# Editing a minibinder against a DUF3047 protein

The binder covers a surface made of β-strands and an adjoining stretch of loop and short helix, rich in glycine and aromatic residues. This surface belongs to a DUF3047 domain-containing protein from Gammaproteobacteria bacterium HGW-Gammaproteobacteria-1.

Target sequence: MKHLGWLAFLPLLLAAEALRVDVAHFSTGDMAGWQERQFRGTTHYALGDDQGRRALRADSHAAASGLFREIEVDLAATPYLHWSWKVDGVLHGNDERSRGGDDYAARIYVVFSGGLWFWRTRAVNYVWSSHQHIERTWLNAYTGNARMIAVESGATHAGKWIHERRDVRADYRRLFGEEPGRIVAVALMTDTDNTGATAGAWYGDIWFSAE

Starting binder, 74 residues: MKKEFKDDPEFKESMLEIYEEIKDKNLEEVPYLLFIIYIELKSVFDKLDLDVDEYVFNPEKFIKLLEKFKEKHQ

The two are predicted to dock like this:
Amino acid sequence: MKHLGWLAFLPLLLAAEALRVDVAHFSTGDMAGWQERQFRGTTHYALGDDQGRRALRADSHAAASGLFREIEVDLAATPYLHWSWKVDGVLHGNDERSRGGDDYAARIYVVFSGGLWFWRTRAVNYVWSSHQHIERTWLNAYTGNARMIAVESGATHAGKWIHERRDVRADYRRLFGEEPGRIVAVALMTDTDNTGATAGAWYGDIWFSAE
Amino acid sequence: MKKEFKDDPEFKESMLEIYEEIKDKNLEEVPYLLFIIYIELKSVFDKLDLDVDEYVFNPEKFIKLLEKFKEKHQ
């Protein structure tokens, strides 16, 4: 019983570390579990080094393809999604709410199960917007089952690594007015196929945690 | 008697709903919709012994599958 003082500290530290679900380990050169799907042309995704920081590089030239990873996440235990990203710049003159302007220099999205009702699959999209006010939300141009949140916007922070931390349960409730169902995937995409533009981005590691 | 997966009322309703969602859309738009639901669609297509990639990237083939299913199960 005399060791409980120090051991009480250790279990708390272990519990915090054990409440982390790693989605992307790009910093270690690991692409395990990531799959690409191409819609038009190919955005080029490759692990690279950005001034000593190993990360995923995306280069898109009039192209759309995404990477996704199937993953199970207990949002009750680990509701906070963390990631970092950097964009070379943003698109210009596109109406992101329209189909013709539905291109982004960077986005990460979380996919929620529809079960046997597979068309009711929902997605929360965290985007680096070209011009929307930060925290603005809107419906995806193709479906109301995908909803967008501008977490970064404009060129002011372009060229800089930014770390994002989002309460996914709270964001889902705000967007859909319901409690989220089961997560089935996390995806990322840099796309330019609707505008025909060029975009470049970096994606760092991605994880869910308690804080 | 155990019903086949394709006779499940929830599955039937889902097939009709996606058909209504996409039947009038431009064919170029359909793959974007299917990407959002890709993981779940793959799970369903595996149960049907269908290769989901043959349909996600060929929207005319996907729409024909839905029409055939609608005719058979209405």
């Amino acid at each position: 019983m005399k060791h409980l003082g120090w051991l009480a500290f250790l279990p708390l530290l272990l519990a915090a570390e054990a409440l982390r679900v790693d989605v992307a380990h790009f910093s270690t050169g690991d692409m395990a579990g990531w799959q690409e799907r191409q819609f038009r042309g190919t955005t080029h995704y490759a692990l690279g080094d950005d001034q000593g920081r190993r990360a995923l590089r995306a280069d898109s030239h009039a192209a759309a393809s995404g990477l996704f990873r199937e993953i199970e996440v207990d949002l009750a235990a680990t509701p906070y999604l963390h990631w970092s990203w950097k964009v070379d710049g943003v698109l210009h003159g596109n109406d992101e709410r329209s189909r013709g302007g539905d291109d982004y220099a960077a986005r990460i999205y979380v996919v929620f199960s529809g079960g046997l009702w597979f068309w009711r699959t929902r997605a929360v999209n965290y985007v680096w917007s070209s011009h929307q006010h930060i925290e603005r939300t809107w419906l995806n141009a193709y479906t109301g089952n995908a909803r967008m949140i501008a977490v970064e916007s404009g060129a002011t922070h372009a060229g800089k690594w930014i770390h994002e931390r989002r309460d996914v349960r709270a964001d889902y409730r705000r967007l859909f007015g319901e409690e989220p169902g089961r997560i089935v995937a996390v995806a990322l995409m840099t796309d330019t196929d609707n505008t025909g533009a060029t975009a470049g981005a970096w994606y760092g590691d991605i994880w869910f945690s308690a804080e | 008697m155990k019903k086949e997966f394709k006779d499940d009322p929830e599955f039937k309703e889902s097939m009709l709903e996606i058909y209504e969602e996409i039947k009038d859309k431009n064919l170029e738009e359909v793959p974007y919709l299917l990407f959002i639901i890709y993981i779940e669609l793959k799970s369903v297509f595996d149960k049907l012994d269908l290769d989901v990639d043959e349909y996600v990237f060929n929207p005319e083939k996907f729409i024909k599958l839905l029409e055939k299913f609608k005719e058979k199960h209405q």

The binder's first helix lies along target Leu116, Trp117, Phe118 and Trp119, while its second crosses the strands and reaches target Tyr142. All structures and binding outcomes here are computational estimates, and none has been measured. Each mutant is made from the best design so far, called the template, and is compared with it. Edited residues always belong to the binder.

1. The edit p.Tyr32Gln replaces a second-helix tyrosine that touches target Phe39 and Tyr142 and hydrogen-bonds to Asp193. With it, the binder is predicted to grip the target better, and the mutant becomes the template. Gln32 hydrogen-bonds to both Tyr142 and Asp193, suggesting that an amide suits these polar groups better than a bulky ring does.

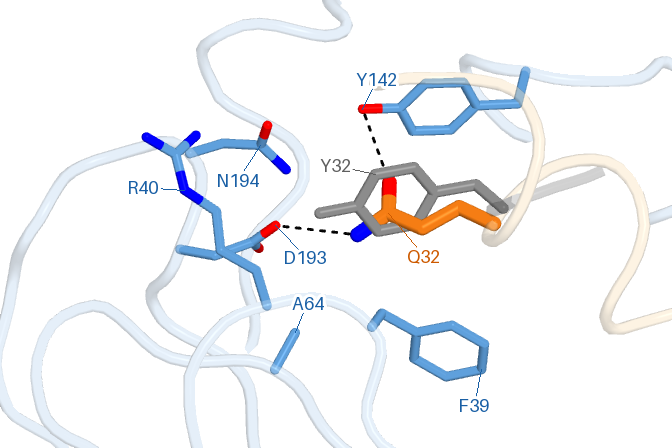
The p.Tyr32Gln site near target Phe39, Tyr142 and Asp193, with the old side chain gray, the new one orange and target residues blue. In every panel, a dashed line is a polar contact in that particular model; the text counts only contacts that most of the models share.

2. In p.Glu17Gln/p.Glu40Asp, the first glutamate touches target Trp119 and forms a salt bridge with Arg120. The second hydrogen-bonds to target Ser113, Thr121 and the backbone of Gly114 and Gly115. When the pair is introduced, predicted binding improves, and both edits are kept. Gln17 retains Trp119 but lacks the salt bridge, while Asp40 bonds to Ser113, Thr121 and Gly114 and also meets target Phe118. The shorter acid may fit this loop more snugly, although either edit could be responsible.

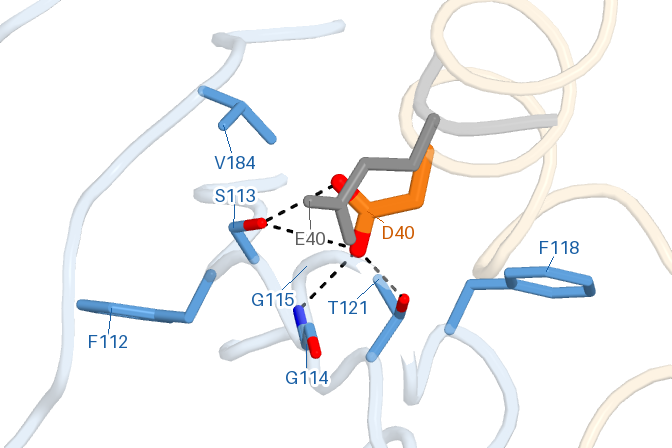
The p.Glu40Asp site among target Ser113, Gly114, Phe118 and Thr121.

3. The binder is changed by p.Gln17Gly/p.Asp40Asn, at the same contacts with target Trp119 and the Ser113 loop. What follows is a large predicted impairment, so the template stands. Gly17 has no steady partner, and Asn40 bonds to Ser113, Gly114 and Gly115 but no longer to Thr121. Glycine may loosen the first helix, and a neutral amide may serve the loop less well than a carboxylate.

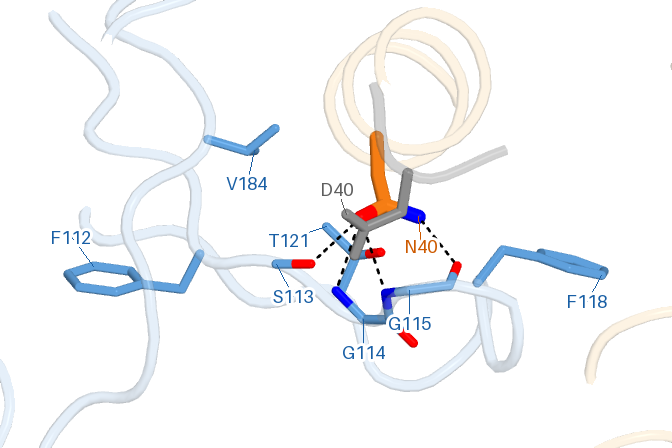
The p.Asp40Asn site beside target Ser113, Gly114, Gly115 and Thr121.

4. The edits p.Phe5His/p.Glu29Ala replace a loop residue resting on target Leu116 and a second-helix acid paired with target Arg99. With them, the modelled grip is worse, and neither is kept. His5 still meets Leu116, but Ala29 only grazes the target, and the salt bridge from binder Glu28 to target Arg40 also disappears. Lost charge pairing is a plausible cause, though the histidine may contribute.

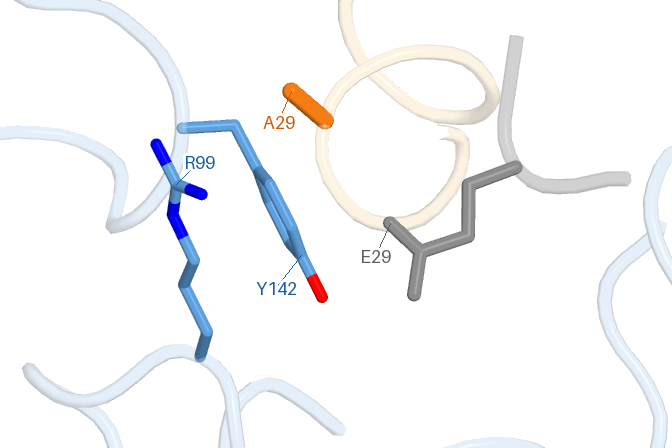
The p.Glu29Ala site near target Arg99 and Tyr142, with the old binder laid onto the new pose.

5. In p.Glu10Phe/p.Asp40Pro, the glutamate lies against target Leu116 and Trp117, and the aspartate bonds to the target's Ser113 loop. When these edits enter the template, computed binding declines, and they are dropped. Phe10 keeps the same neighbors, whereas Pro40 merely touches target Phe118. Proline cannot supply side-chain hydrogen bonds and may also strain the second helix, but its effect is not isolated here.

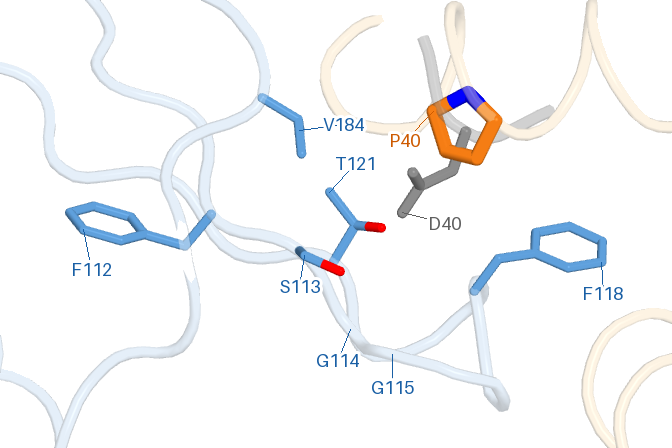
The p.Asp40Pro site with target Ser113, Phe118 and Thr121.

6. The pair p.Glu13Ile/p.Asp40Lys alters a first-helix contact with target Trp117 and the acid held by target Ser113, Gly114 and Thr121. The predicted result is severe impairment, and the template is unchanged. No reliable bound arrangement emerges, so new contacts cannot be assigned. A long, positive side chain is probably a poor match for a site that accommodates a short acid, though Ile13 may share the blame.

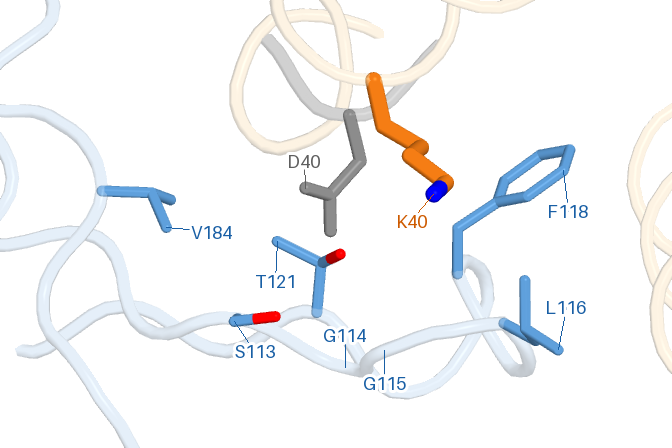
The p.Asp40Lys site with target Ser113, Gly114, Phe118 and Thr121.

7. The edits p.Asn26Asp/p.Ser43Lys affect a loop residue and a second-helix residue, neither in steady contact with the target. With them, the binder is expected to grip better, and this mutant becomes the template. Asp26 remains unengaged, but Lys43 reaches target Val184 and forms a salt bridge with Glu70. The contacts point to lysine's length and charge as the likelier source of the gain, without proving it.

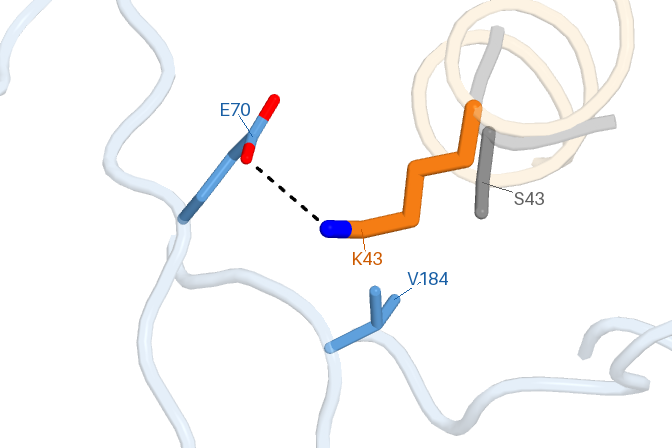
The p.Ser43Lys site beside target Glu70 and Val184.

8. The single edit p.Glu10Ile replaces the first-helix acid lying against target Leu116 and Trp117. When it is introduced, predicted binding declines, so glutamate stays. Ile10 touches the same residues, but hydrogen bonds are lost between the backbones of binder Phe11 and target Leu116, and between binder Glu13 and target Trp117. The branched, nonpolar side chain may shift how the helix sits. Hydrophobic neighbors do not necessarily call for a hydrophobic residue.

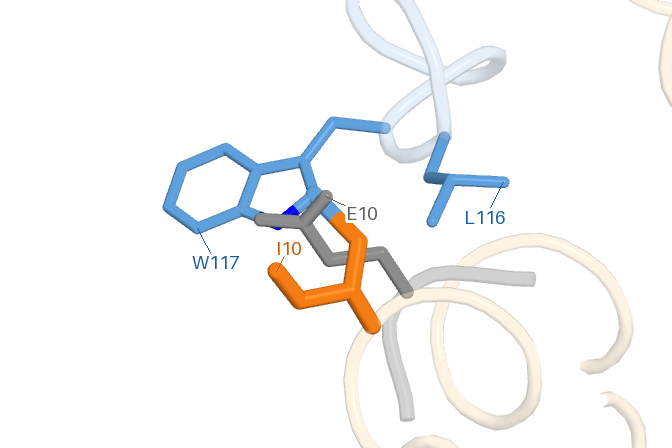
The p.Glu10Ile site against target Leu116 and Trp117.

9. The binder is changed by p.Leu33Val/p.Asp40Val, where the leucine only brushes target Arg99 and Tyr142 and the aspartate bonds to the Ser113 loop. A large computed impairment follows, and both edits are discarded. Val33 rests on Tyr142, and Val40 touches target Phe118 and Thr121 without hydrogen bonding. Nonpolar contact seems a poor substitute for the aspartate's polar network.

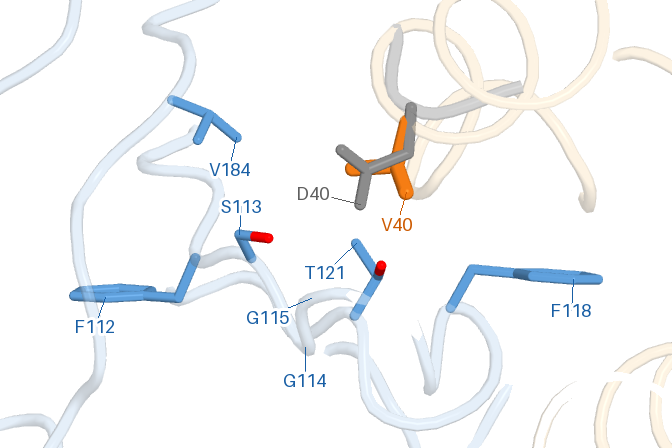
The p.Asp40Val site among target Ser113, Phe118 and Thr121.

10. In p.Phe5Tyr/p.Lys42Ile, the phenylalanine touches target Leu116, while the second-helix lysine has no steady target partner. With these edits, the predicted grip is worse, and the template stands. Tyr5 keeps Leu116, Ile42 scarcely reaches target Glu70, and binder Gln32 loses its hydrogen bond to target Tyr142. Contacts at the edited sites do not explain the decline.

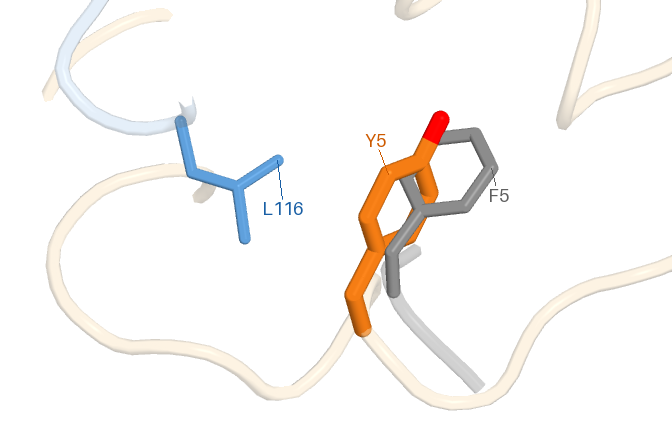
The p.Phe5Tyr site next to target Leu116.

11. The edits p.Glu21Asp/p.Phe57Leu replace a first-helix residue against target Trp119 and a loop residue against target Arg37 and Phe39. When they are introduced, modelled binding declines sharply, and neither is retained. Asp21 hardly reaches Trp119, and Leu57 makes no lasting contact. The smaller side chains appear to fall short on separate patches, with no new bond of their own to compensate.

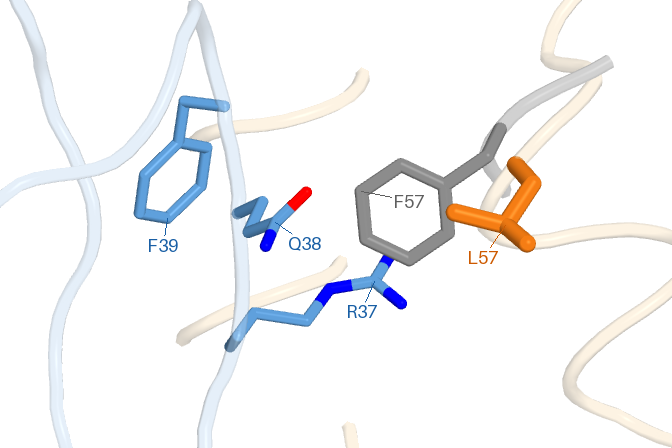
The p.Phe57Leu site near target Arg37, Gln38 and Phe39.

12. The pair p.Glu13Asp/p.Leu41Asn changes a glutamate hydrogen-bonded to target Trp117 and a second-helix leucine lying against target Phe118. What follows is a severe predicted impairment, so the template is kept. The mutant cannot be placed on the target with confidence. A polar amide may disrupt the hydrophobic surface around Phe118, and the shorter acid may miss Trp117, but these effects cannot be separated.

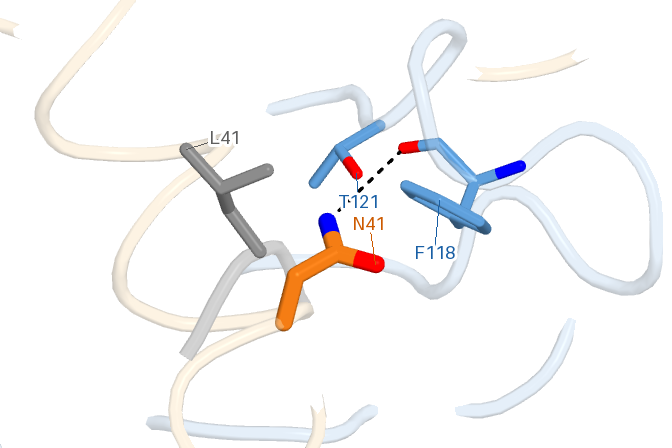
The p.Leu41Asn site with target Phe118 and Thr121.

13. In p.Leu34Ile/p.Asp40Asn, the leucine skims target Trp119 and the aspartate bonds to target Ser113, Gly114 and Thr121. With this pair, the binder is predicted to grip far worse, and the edits are dropped. There is no dependable model of the complex. Both mutants carrying Asn40 fare badly, which suggests that the charge matters, although each includes another edit.

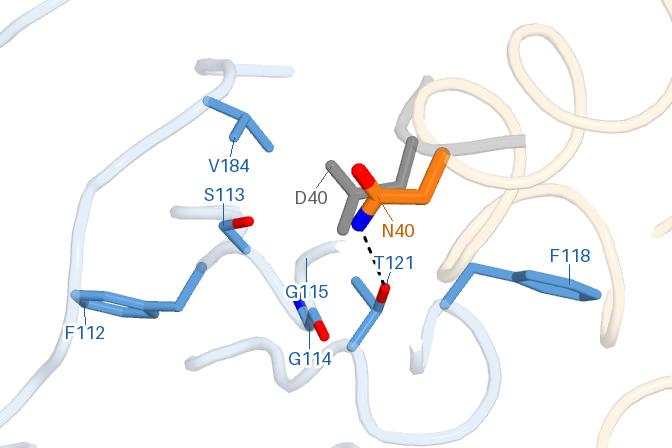
The p.Asp40Asn site with target Ser113, Gly114 and Thr121.

14. The edits p.Pro31Lys/p.Phe57Asn replace a second-helix proline that just reaches target Phe39 and the ring resting on target Arg37 and Phe39. When they enter the template, computed binding improves, and both are carried forward. Lys31 lies against Phe39 and hydrogen-bonds to its backbone, despite the like charge of nearby target Arg40. Asn57 bonds to the backbone of target Gln38, and binder Asp26 now pairs with target Arg99. Polar groups seem to suit this strand's exposed backbone, to which the side chain of Leu57 cannot bond, but the credit belongs to the pair.

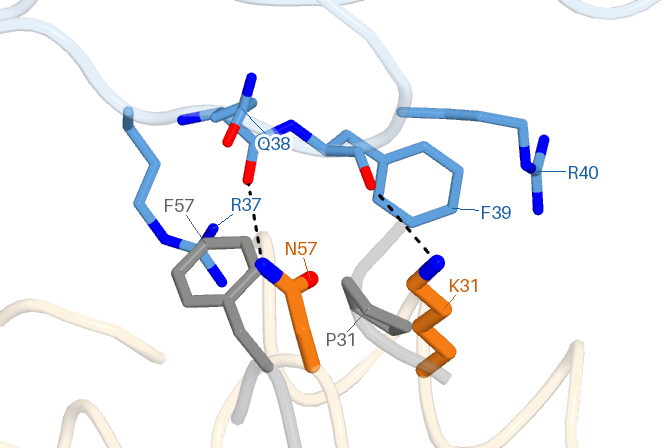
The p.Pro31Lys/p.Phe57Asn sites along target Arg37, Gln38, Phe39 and Arg40.

15. The binder is changed by p.Asp40Ser alone, at the acid bonded to target Ser113, Gly114 and Thr121. Predicted binding is impaired, and aspartate stays. Ser40 keeps the Thr121 bond and touches target Phe118, but loses Ser113 and Gly114. This mutant isolates position 40, and suggests that a small, neutral hydroxyl cannot span the loop as a carboxylate does.

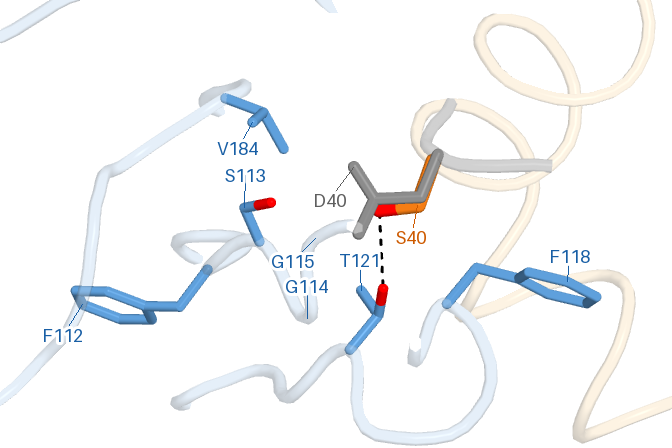
The p.Asp40Ser site among target Ser113, Gly114, Phe118 and Thr121.

16. The edit p.Ile18Ala replaces a first-helix residue set against target Phe118 and Trp119. With it, the modelled grip is better, and the mutant becomes the template. Ala18 still touches both rings, while binder Phe62 gains contact with Phe118 and binder Val44 loses it. The smaller side chain may let the target's aromatic residues settle more comfortably among the helices.

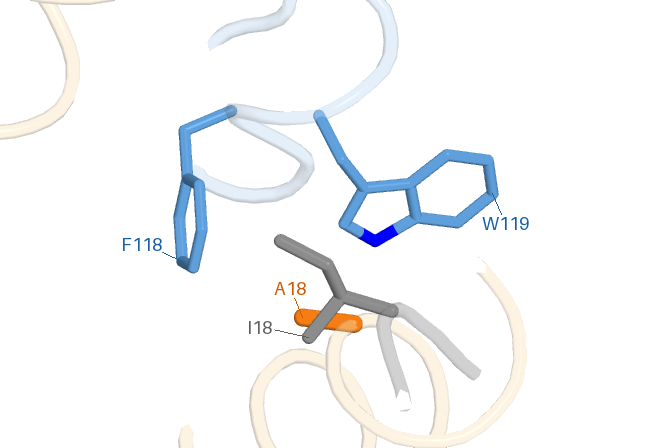
The p.Ile18Ala site against target Phe118 and Trp119.

17. The edit p.Glu10Asp shortens the acid beside target Leu116 and Trp117. When it is introduced, predicted binding holds about steady, and the template is unchanged. Asp10 keeps Trp117 but loses Leu116. Taken with the isoleucine result, this suggests that polarity or charge matters more here than touching the leucine.

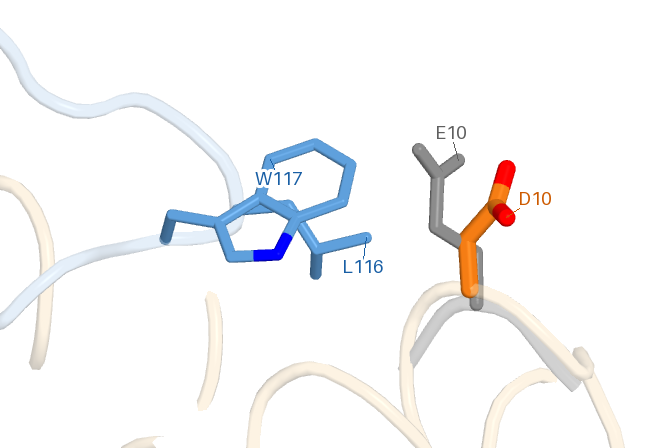
The p.Glu10Asp site beside target Leu116 and Trp117.

The best design overall is mutant 16, which is predicted to bind far better than the start and has a confidently modelled interface. It carries p.Glu17Gln/p.Ile18Ala/p.Asn26Asp/p.Pro31Lys/p.Tyr32Gln/p.Glu40Asp/p.Ser43Lys/p.Phe57Asn.

Final sequence: MKKEFKDDPEFKESMLQAYEEIKDKDLEEVKQLLFIIYIDLKKVFDKLDLDVDEYVNNPEKFIKLLEKFKEKHQ

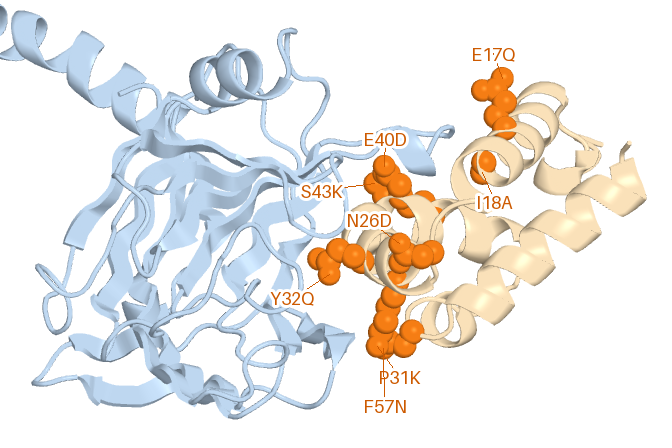
The whole final complex, with the target pale blue, the binder pale orange and side chains that differ from the start as orange spheres.

The predictions favor, most clearly, a short acid at binder position 40, hydrogen-bonded to target Ser113, Thr121 and the Gly114 backbone. Beside it, target Phe118 sits in a nonpolar cradle of binder Met15, Ala18, Ile37, Leu41 and Phe62, with alanine preferred to isoleucine at 18. Binder Phe35, Tyr38 and Ile39 cover the strands, although no mutant tests them.

Around this core, the predictions favor polar side chains on the binder: glutamine at 32 near target Tyr142, and either acid at 10. Paired edits also support Lys43 opposite target Glu70, Asp26 near target Arg99, and Lys31 and Asn57 along the backbone of target Gln38 and Phe39. The predictions disfavor isoleucine at 10 and every neutral or positive residue tried at 40. Less certainly, because the edits come in pairs, they argue against glycine at 17, a polar residue at 41 and shorter side chains at 21 or 29.